The target is a histidine kinase from Pseudomonadota, possibly just one domain of it: MRSAPPQILYIEDNPVNQLVVEELVAQRPHLQLSCSPDGASGLEAARRQHPQLILLDMQLPDMDGYEVMRLLQADALTAGIPCIALSANAMPEDIRRALAAGFAAYWTKPIDFKAFLAGLDERFPADA

Our starting binder is an antibody Fv, numbered sequentially along each chain: VH: QVQLVQSGAEVKKPGASVKVSCKAFGYISDILIFHWVRQAPGQGLEWVGWILLQLGLINYAQKFQGRVTMTRDTSISTAYMELSRLRSDDTAVYYCARLDLEYNSLEIWGQGTMVTVSS VL: DIQMTQSPSSVSASVGDRVTIACRASESVRSYLNWYQQRPGKAPQLLIYATSNLQSGVPSRFSGSGSGTDFTLTINSLQPEDFATYYCQQGHDTSTTFGGGTKLEIK

Co-folded model of the target and the binder:
């Protein structure tokens, strides 16, 4: 008997980025992806959907990615969901700050397709 | 550092098809989205569509649905745009341009390909 | 599709003048507004991305401002090479649109 497919929530305002990531995740039929276009809608989606992973673009139109993380952690319904930061900023200080804030990982942009899929495969192997 | 080089000018009759190529040289990232933009003589810029080279994902302007086909050959970093059932108002310079995905700007442009449709 | 309206469609100016070009979107494009310069017989070139950021190699006499639906390109102290056509473009959607262009001519 199979459990429900792992649900990934991608919080990203750029619809071209949403399409690219949707196409990448589609190469893994055991995974499901939904997208939210801003921090407020992403927080609402996280509460409703209970995803197994959040991919969070740190540059959102309505709020700072750190504020999204703080609000996720403050809500018992979402506090345990691992969250990966996605950012064009690659300085070691930026990475350290994100990890100290509780992000499970920090992935840099532009997205490296091979590394992106390998990161998902590590977390959600297809052998279930 | 990236340079886009397009195929040469074409003269076509109404009803024919044309296929324009755009080859990228230099640094190539994993994400290569090429836009096609045309410009009729004395007119403004008109978006035709885009293709993501690596995955073959496409997005066509509604005006060109059913007449345009975008393809690619990733082994030579080349995008193609084919426009069928040509008519005289398809006479234009056809540009390819590489998308910068952060703000969806078209940072690098090819030199353009003149397509002339005349009887 | 988001409609992009540029004004004026043409402007005459002299070397040393300050010129302002407006671009209006039919709905918010947030900061996803880009500007291009096209010299006669040449391909367009990216001038400003994300409303106000100068592309590498663009002189500081060019500036962009605005947000949402209303955007402005300003050229301070026009030079001979600035006589060209200027286009705005929204990158907000998966399908992009351009403004109709503004032709800047020497007086």
């Amino acid at each position: 008997m199979r459990s429900a497919p792992p649900q990934i929530l991608y919080i990203e305002d750029n619809p071209v980025n949403q399409l690219v990531v949707e196409e990448l995740v589609a190469q893994r039929p055991h995974l499901q992806l939904s997208c939210s276009p801003d921090g407020a809608s992403g927080l609402e989606a996280a509460r409703r959907q209970h995803p197994q992973l959040i991919l969070l673009d740190m540059q959102l139109p309505d709020m700072d990615g750190y504020e999204v993380m703080r609000l996720l952690q403050a809500d018992a319904l979402t506090a345990g969901i691992p969250c990966i930061a996605l950012s064009a900023n690659a300085m070691p200080e930026d990475i350290r700050r994100a990890l100290a804030a509780g992000f499970a990982a920090y992935w840099t942009k532009p997205i490296d397709f091979k590394a992106f899929l390998a990161g998902l495969d590590e977390r959600f192997p297809a052998d279930a | 550092q990236v340079q886009l080089v397009q195929s040469g000018a074409e003269v076509k009759k109404p009803g024919a098809s044309v296929k324009v190529s755009c080859k990228a040289f230099g640094y190539i990232s994993d994400i290569l989205i090429f836009h096609w933009v045309r410009q009729a003589p004395g007119q403004g810029l008109e978006w035709v569509g885009w293709i993501l080279l690596q995955l073959g994902l496409i997005n066509y302007a509604q005006k060109f649905q059913g007449r345009v086909t975008m393809t690619r050959d990733t082994s030579i970093s080349t995008a193609y745009m084919e426009l069928s059932r040509l008519r005289s108002d398809d006479t234009a310079v056809y540009y390819c341009a590489r998308l910068d995905l952060e703000y969806n700007s078209l940072e690098i442009w090819g030199q353009g390909t003149m397509v002339t449709v005349s009887s | 599709d988001i409609q992009m309206t540029q004004s004026p469609s043409s402007v005459s100016a002299s070397v040393g003048d300050r010129v302002t070009i407006a671009c209006r979107a039919s709905e918010s494009v947030r900061s996803y507004l880009n500007w291009y310069q096209q010299r006669p017989g040449k391909a367009p070139q990216l001038l400003i991305y994300a409303t106000s950021n100068l592309q590498s190699g663009v002189p500081s006499r060019f500036s962009g401002s605005g947000s949402g639906t209303d955007f402005t390109l300003t050229i301070n102290s026009l030079q001979p090479e600035d006589f060209a056509t200027y286009y705005c473009q929204q990158g907000h959607d998966t399908s992009t649109t351009f403004g109709g262009g503004t032709k800047l001519e020497i007086k």

Nobody has measured binding here; every structure and outcome comes from computation.

## Candidate 1

Following heavy-chain L55H, the predicted complex is far less stable. The leucine, in CDR-H2, rests against E23, L24 and F113 on the target's helices. With histidine, the binder cannot be placed reliably, so we can only infer that a polar ring suits this largely greasy patch poorly. The starting design remains our baseline, the best so far.

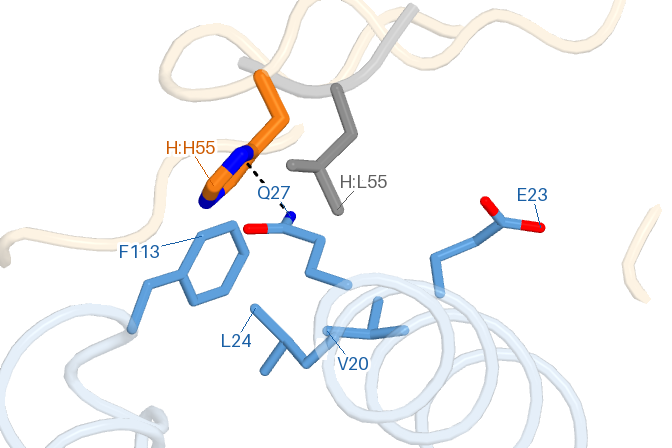
Heavy-chain L55H, with the old side chain gray, the new one orange, and target residues including E23, L24 and F113 blue. The close-ups each come from a single predicted structure, whose polar contacts are dashed; the text goes by what most predictions agree on, which may be fewer bonds.

## Candidate 2

Next comes heavy-chain L55I, and its computed consequence is a loss in binding. Isoleucine still reaches target E23 and F113, but misses L24. It is just as greasy as leucine and branches closer to the backbone, which suggests that shape matters too. We keep leucine.

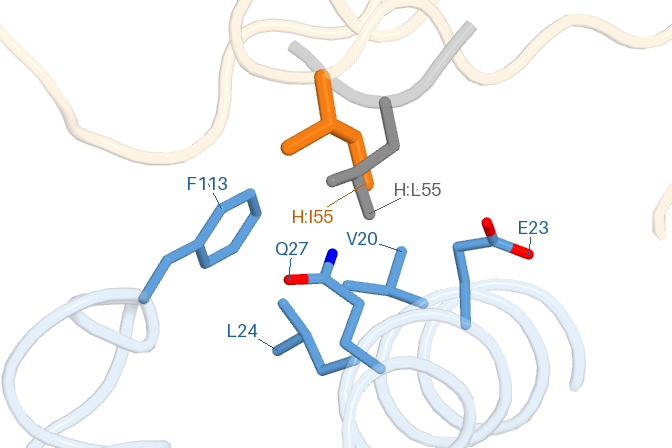
Heavy-chain L55I beside target E23, L24 and F113.

## Candidate 3

As a result of heavy-chain L52F, predicted affinity decreases. This CDR-H2 leucine also touches target F113. A phenyl ring may crowd that spot, though the modelled arrangement is too uncertain to tell. The baseline stands.

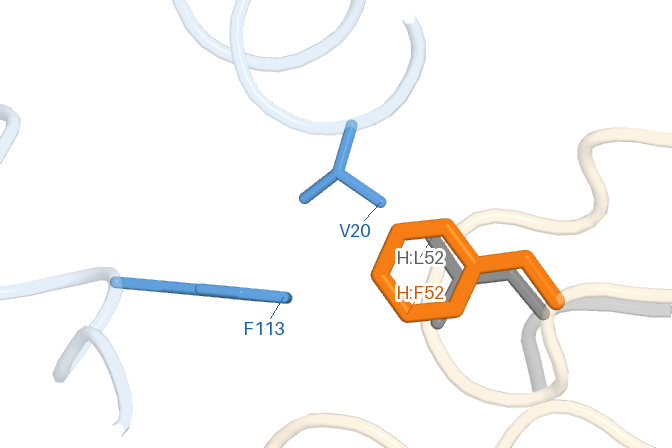
Heavy-chain L52F with target V20 and F113.

## Candidate 4

After heavy-chain Q54E/N104G, the expected affinity is lower. In the baseline, Q54 of CDR-H2 leans on target F113, while N104 of CDR-H3 hydrogen-bonds to target N14 and touches V16. One substitution adds a charge and the other removes a side chain. We have no dependable structure and cannot divide the blame, and neither is kept.

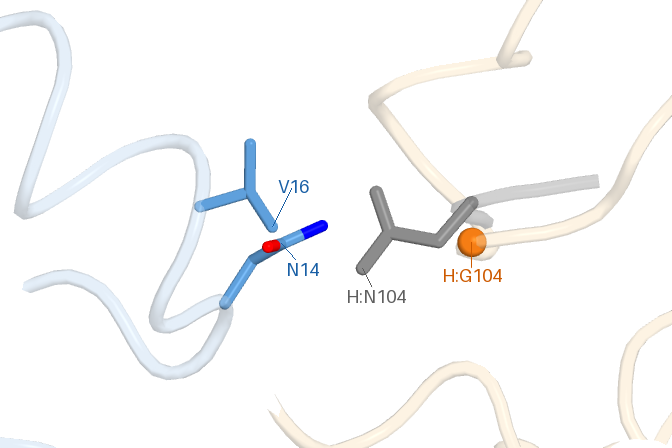
Heavy-chain N104G with target N14 and V16.

## Candidate 5

Heavy-chain L101H is predicted to leave the binder holding the target less tightly. This CDR-H3 position keeps its backbone hydrogen bond to target N14, but loses leucine's contacts with V16 and N17. The salt bridge from light-chain R30 to target D13 also goes. Apparently the nonpolar side chain contributes something beyond the backbone bond, and leucine stays.

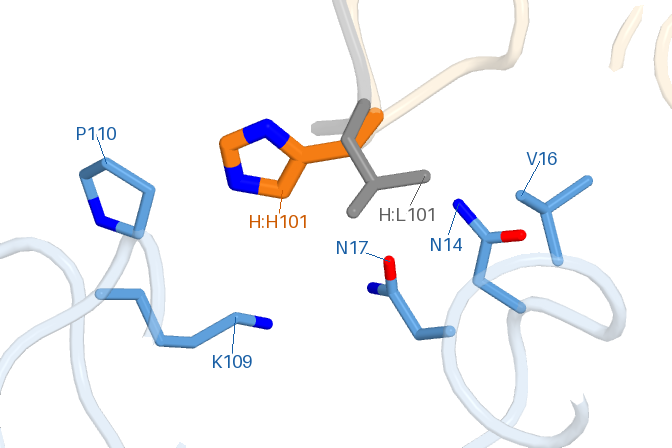
Heavy-chain L101H near target N14, V16 and N17.

## Candidate 6

Modelled binding improves after heavy-chain I31N. Isoleucine, in CDR-H1, touches target I111 and F113; asparagine retains only F113, and light-chain T94 slips away from target V16. These contacts do not explain the gain. I31N joins the baseline.

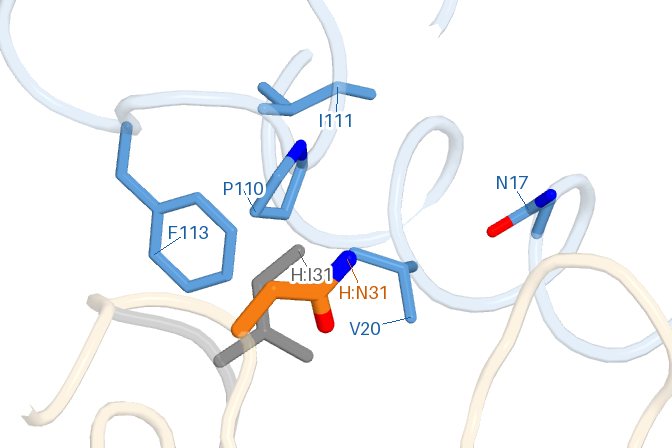
Heavy-chain I31N beside target I111 and F113.

## Candidate 7

Following heavy-chain N104Y, the computed complex is much less stable. Tyrosine trades asparagine's hydrogen bond to target N14 for one to N17, and lies against both residues. Other contacts appear: heavy-chain E102 meets target A88, light-chain T94 regains V16, and the light-chain G91 backbone bonds to N14.

But look at the cost. Heavy-chain L101 loses its backbone bond to target N14 and its contact with V16, and light-chain R30 loses its bond to the D13 backbone. The bulky ring seems to disturb a network worth more than its replacement. We keep asparagine.

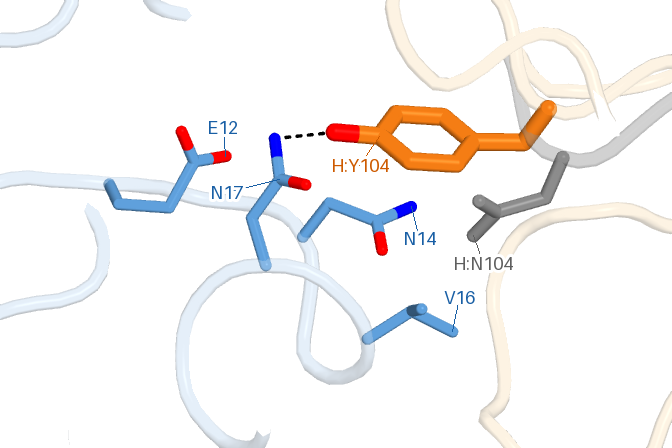
Heavy-chain N104Y among target N14, V16 and N17.

## Candidate 8

Now heavy-chain L57E, and its predicted effect on complex formation: a large loss. This CDR-H2 leucine sits against target L19 and E23. Glutamate yields no trustworthy placement, but plausibly it both gives up hydrophobic contact and repels E23. The baseline is unchanged.

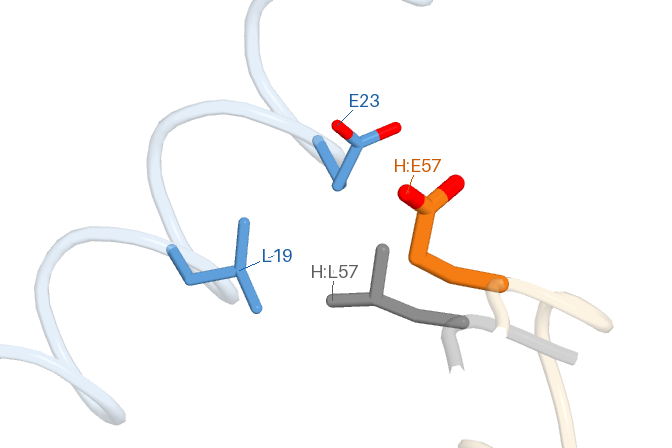
Heavy-chain L57E with target L19 and E23.

## Candidate 9

With heavy-chain L55F, computed affinity falls. Phenylalanine keeps leucine's contacts with target E23, L24 and F113 and adds Q27, but neighboring heavy-chain L52 loses target V20. Taken with histidine and isoleucine, this suggests a site sensitive to size and shape, and leucine stays again.

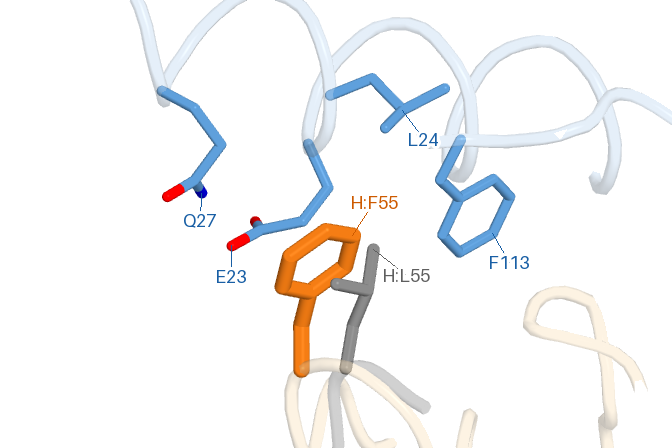
Heavy-chain L55F with target E23, L24, Q27 and F113.

## Candidate 10

After heavy-chain E102Y/light-chain R30S, the predicted affinity is far lower. E102, in CDR-H3, only grazes target N14, Q59 and A88. R30, in CDR-L1, holds target D13 through a salt bridge and a hydrogen bond to its backbone. Losing that charge pair is a tempting explanation, but the substitutions come together and the new geometry is uncertain. Both are dropped.

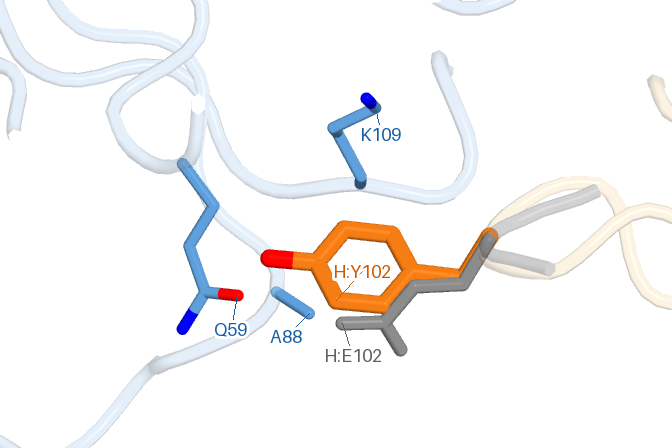
Heavy-chain E102Y near target Q59, A88 and K109.

## Candidate 11

Heavy-chain S29W/Q54S is expected to loosen the binder's grip. S29, in CDR-H1, just brushes target P110, and tryptophan there finds no consistent partner. Serine at 54 scarcely reaches target F113, where glutamine sat snugly. Heavy-chain L55 also loses target L24, although light-chain T94 regains V16. Thinner packing around CDR-H2 may be responsible, and we keep neither substitution.

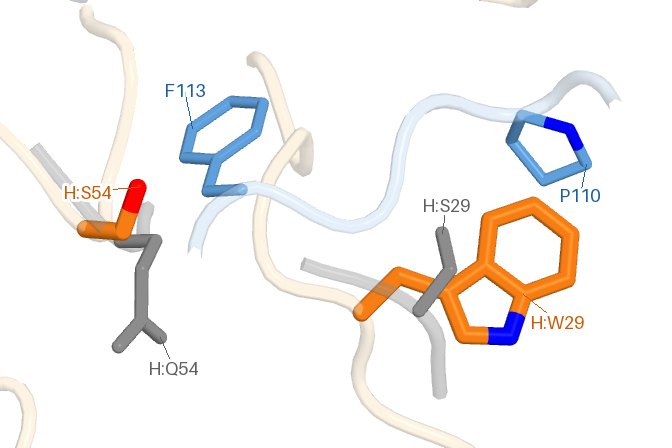
Heavy-chain S29W/Q54S with target P110 and F113.

## Candidate 12

Predicted binding deteriorates after heavy-chain N104T. The shorter threonine makes only glancing contact with target N14, and the hydrogen bond is gone. Heavy-chain L101 gains target N17 and light-chain T94 gains V16, evidently without making up the difference. Asparagine stays; its amide seems to offer a bond that glycine, tyrosine and threonine do not reproduce.

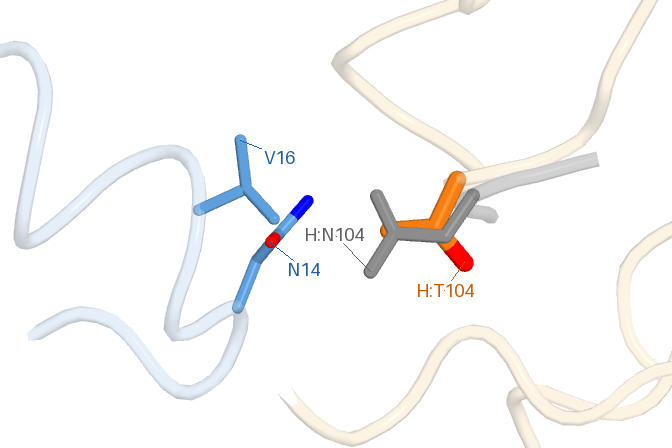
Heavy-chain N104T beside target N14 and V16.

## Candidate 13

Following heavy-chain N31I/Q54G, the modelled complex is less stable. Isoleucine again touches target I111 as well as F113, and heavy-chain L101 picks up target N17, but glycine at 54 all but loses F113. Candidate 6 already favored asparagine over isoleucine, so we cannot say how much glycine costs, if anything. The baseline holds.

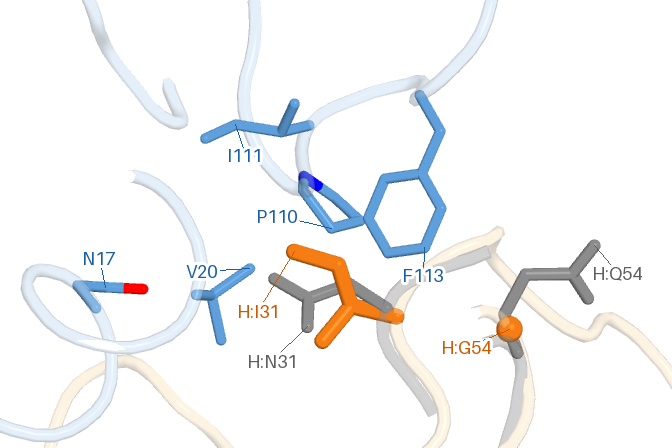
Heavy-chain N31I/Q54G near target P110, I111 and F113.

## Candidate 14

Then light-chain Y32W, and its computed consequence for binding: a large gain. The CDR-L1 tyrosine hydrogen-bonds to target D13 and lies against N14. Tryptophan keeps only the N14 contact, and light-chain R30 loses its bond to the D13 backbone. Perhaps the broader ring covers N14 better, but the contacts alone do not account for so large an effect. Y32W enters the baseline alongside heavy-chain I31N.

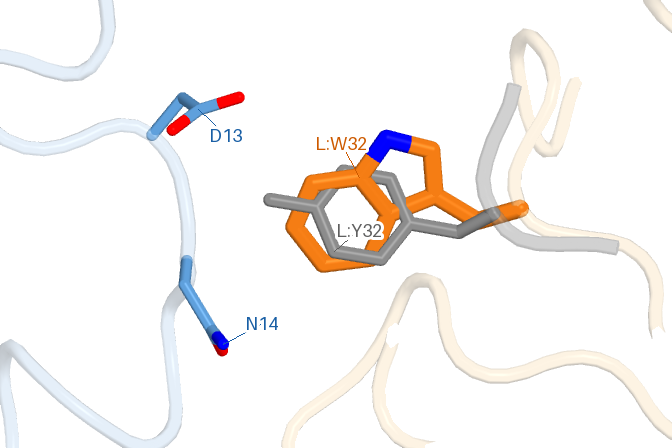
Light-chain Y32W with target D13 and N14.

## Candidate 15

As a result of heavy-chain N31W/F34I, predicted affinity increases. Where asparagine touches only target F113, tryptophan spreads across N17, V20, P110 and F113, and hydrogen-bonds to the I111 backbone. Heavy-chain L57 also gains target V20. Position 34, likewise in CDR-H1, has no lasting target contact before or after. An indole offers both a broad surface and a hydrogen-bond donor, which could suit this site, but F34I might help indirectly. The credit belongs to the pair, and both are kept.

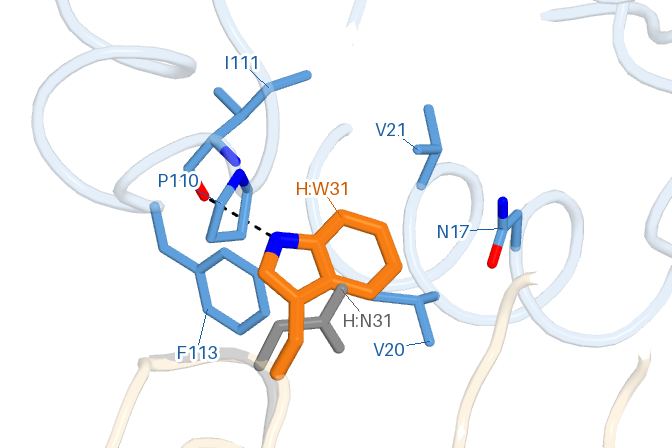
Heavy-chain N31W among target N17, V20, P110, I111 and F113.

## What the predictions favor

Candidate 15 is the best overall. Relative to the start it carries heavy-chain I31W/F34I and light-chain Y32W, and it is predicted to bind far better, with a confidently modelled interface.

Here is its sequence: VH: QVQLVQSGAEVKKPGASVKVSCKAFGYISDWLIIHWVRQAPGQGLEWVGWILLQLGLINYAQKFQGRVTMTRDTSISTAYMELSRLRSDDTAVYYCARLDLEYNSLEIWGQGTMVTVSS VL: DIQMTQSPSSVSASVGDRVTIACRASESVRSWLNWYQQRPGKAPQLLIYATSNLQSGVPSRFSGSGSGTDFTLTINSLQPEDFATYYCQQGHDTSTTFGGGTKLEIK

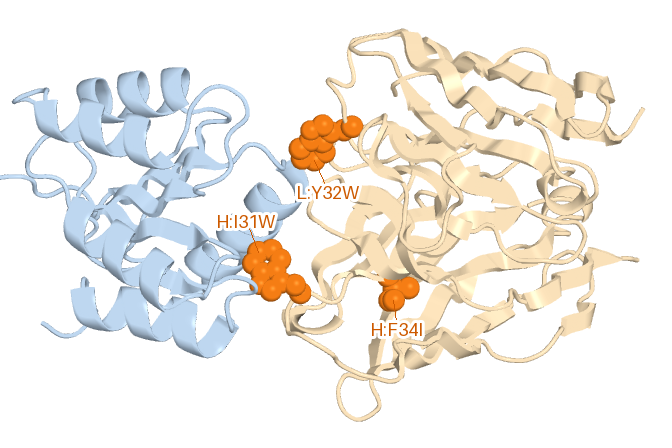
The whole final complex, with the target pale blue, the binder pale orange, and side chains that differ from the start as orange spheres.

So what does this target want? Over its helical patch of L19, V20, E23, L24 and F113, the predictions favor leucines at heavy-chain 52, 55 and 57, with the unvaried heavy-chain W50 alongside. They favor tryptophan at heavy-chain 31, paired with isoleucine at 34. Glutamine looks sensible at heavy-chain 54, though it is never changed alone.

Around target D13, N14 and V16, they favor a nonpolar leucine at heavy-chain 101, a hydrogen-bonding asparagine at heavy-chain 104, tryptophan at light-chain 32, and probably the positive charge of light-chain R30.

They argue against rings at heavy-chain 52, 55 and 104, histidine at 101, negative charge facing target E23, and even modest swaps like heavy-chain L55I or N104T. And they do not reward extra contacts for their own sake, so always check what a substitution costs its neighbors.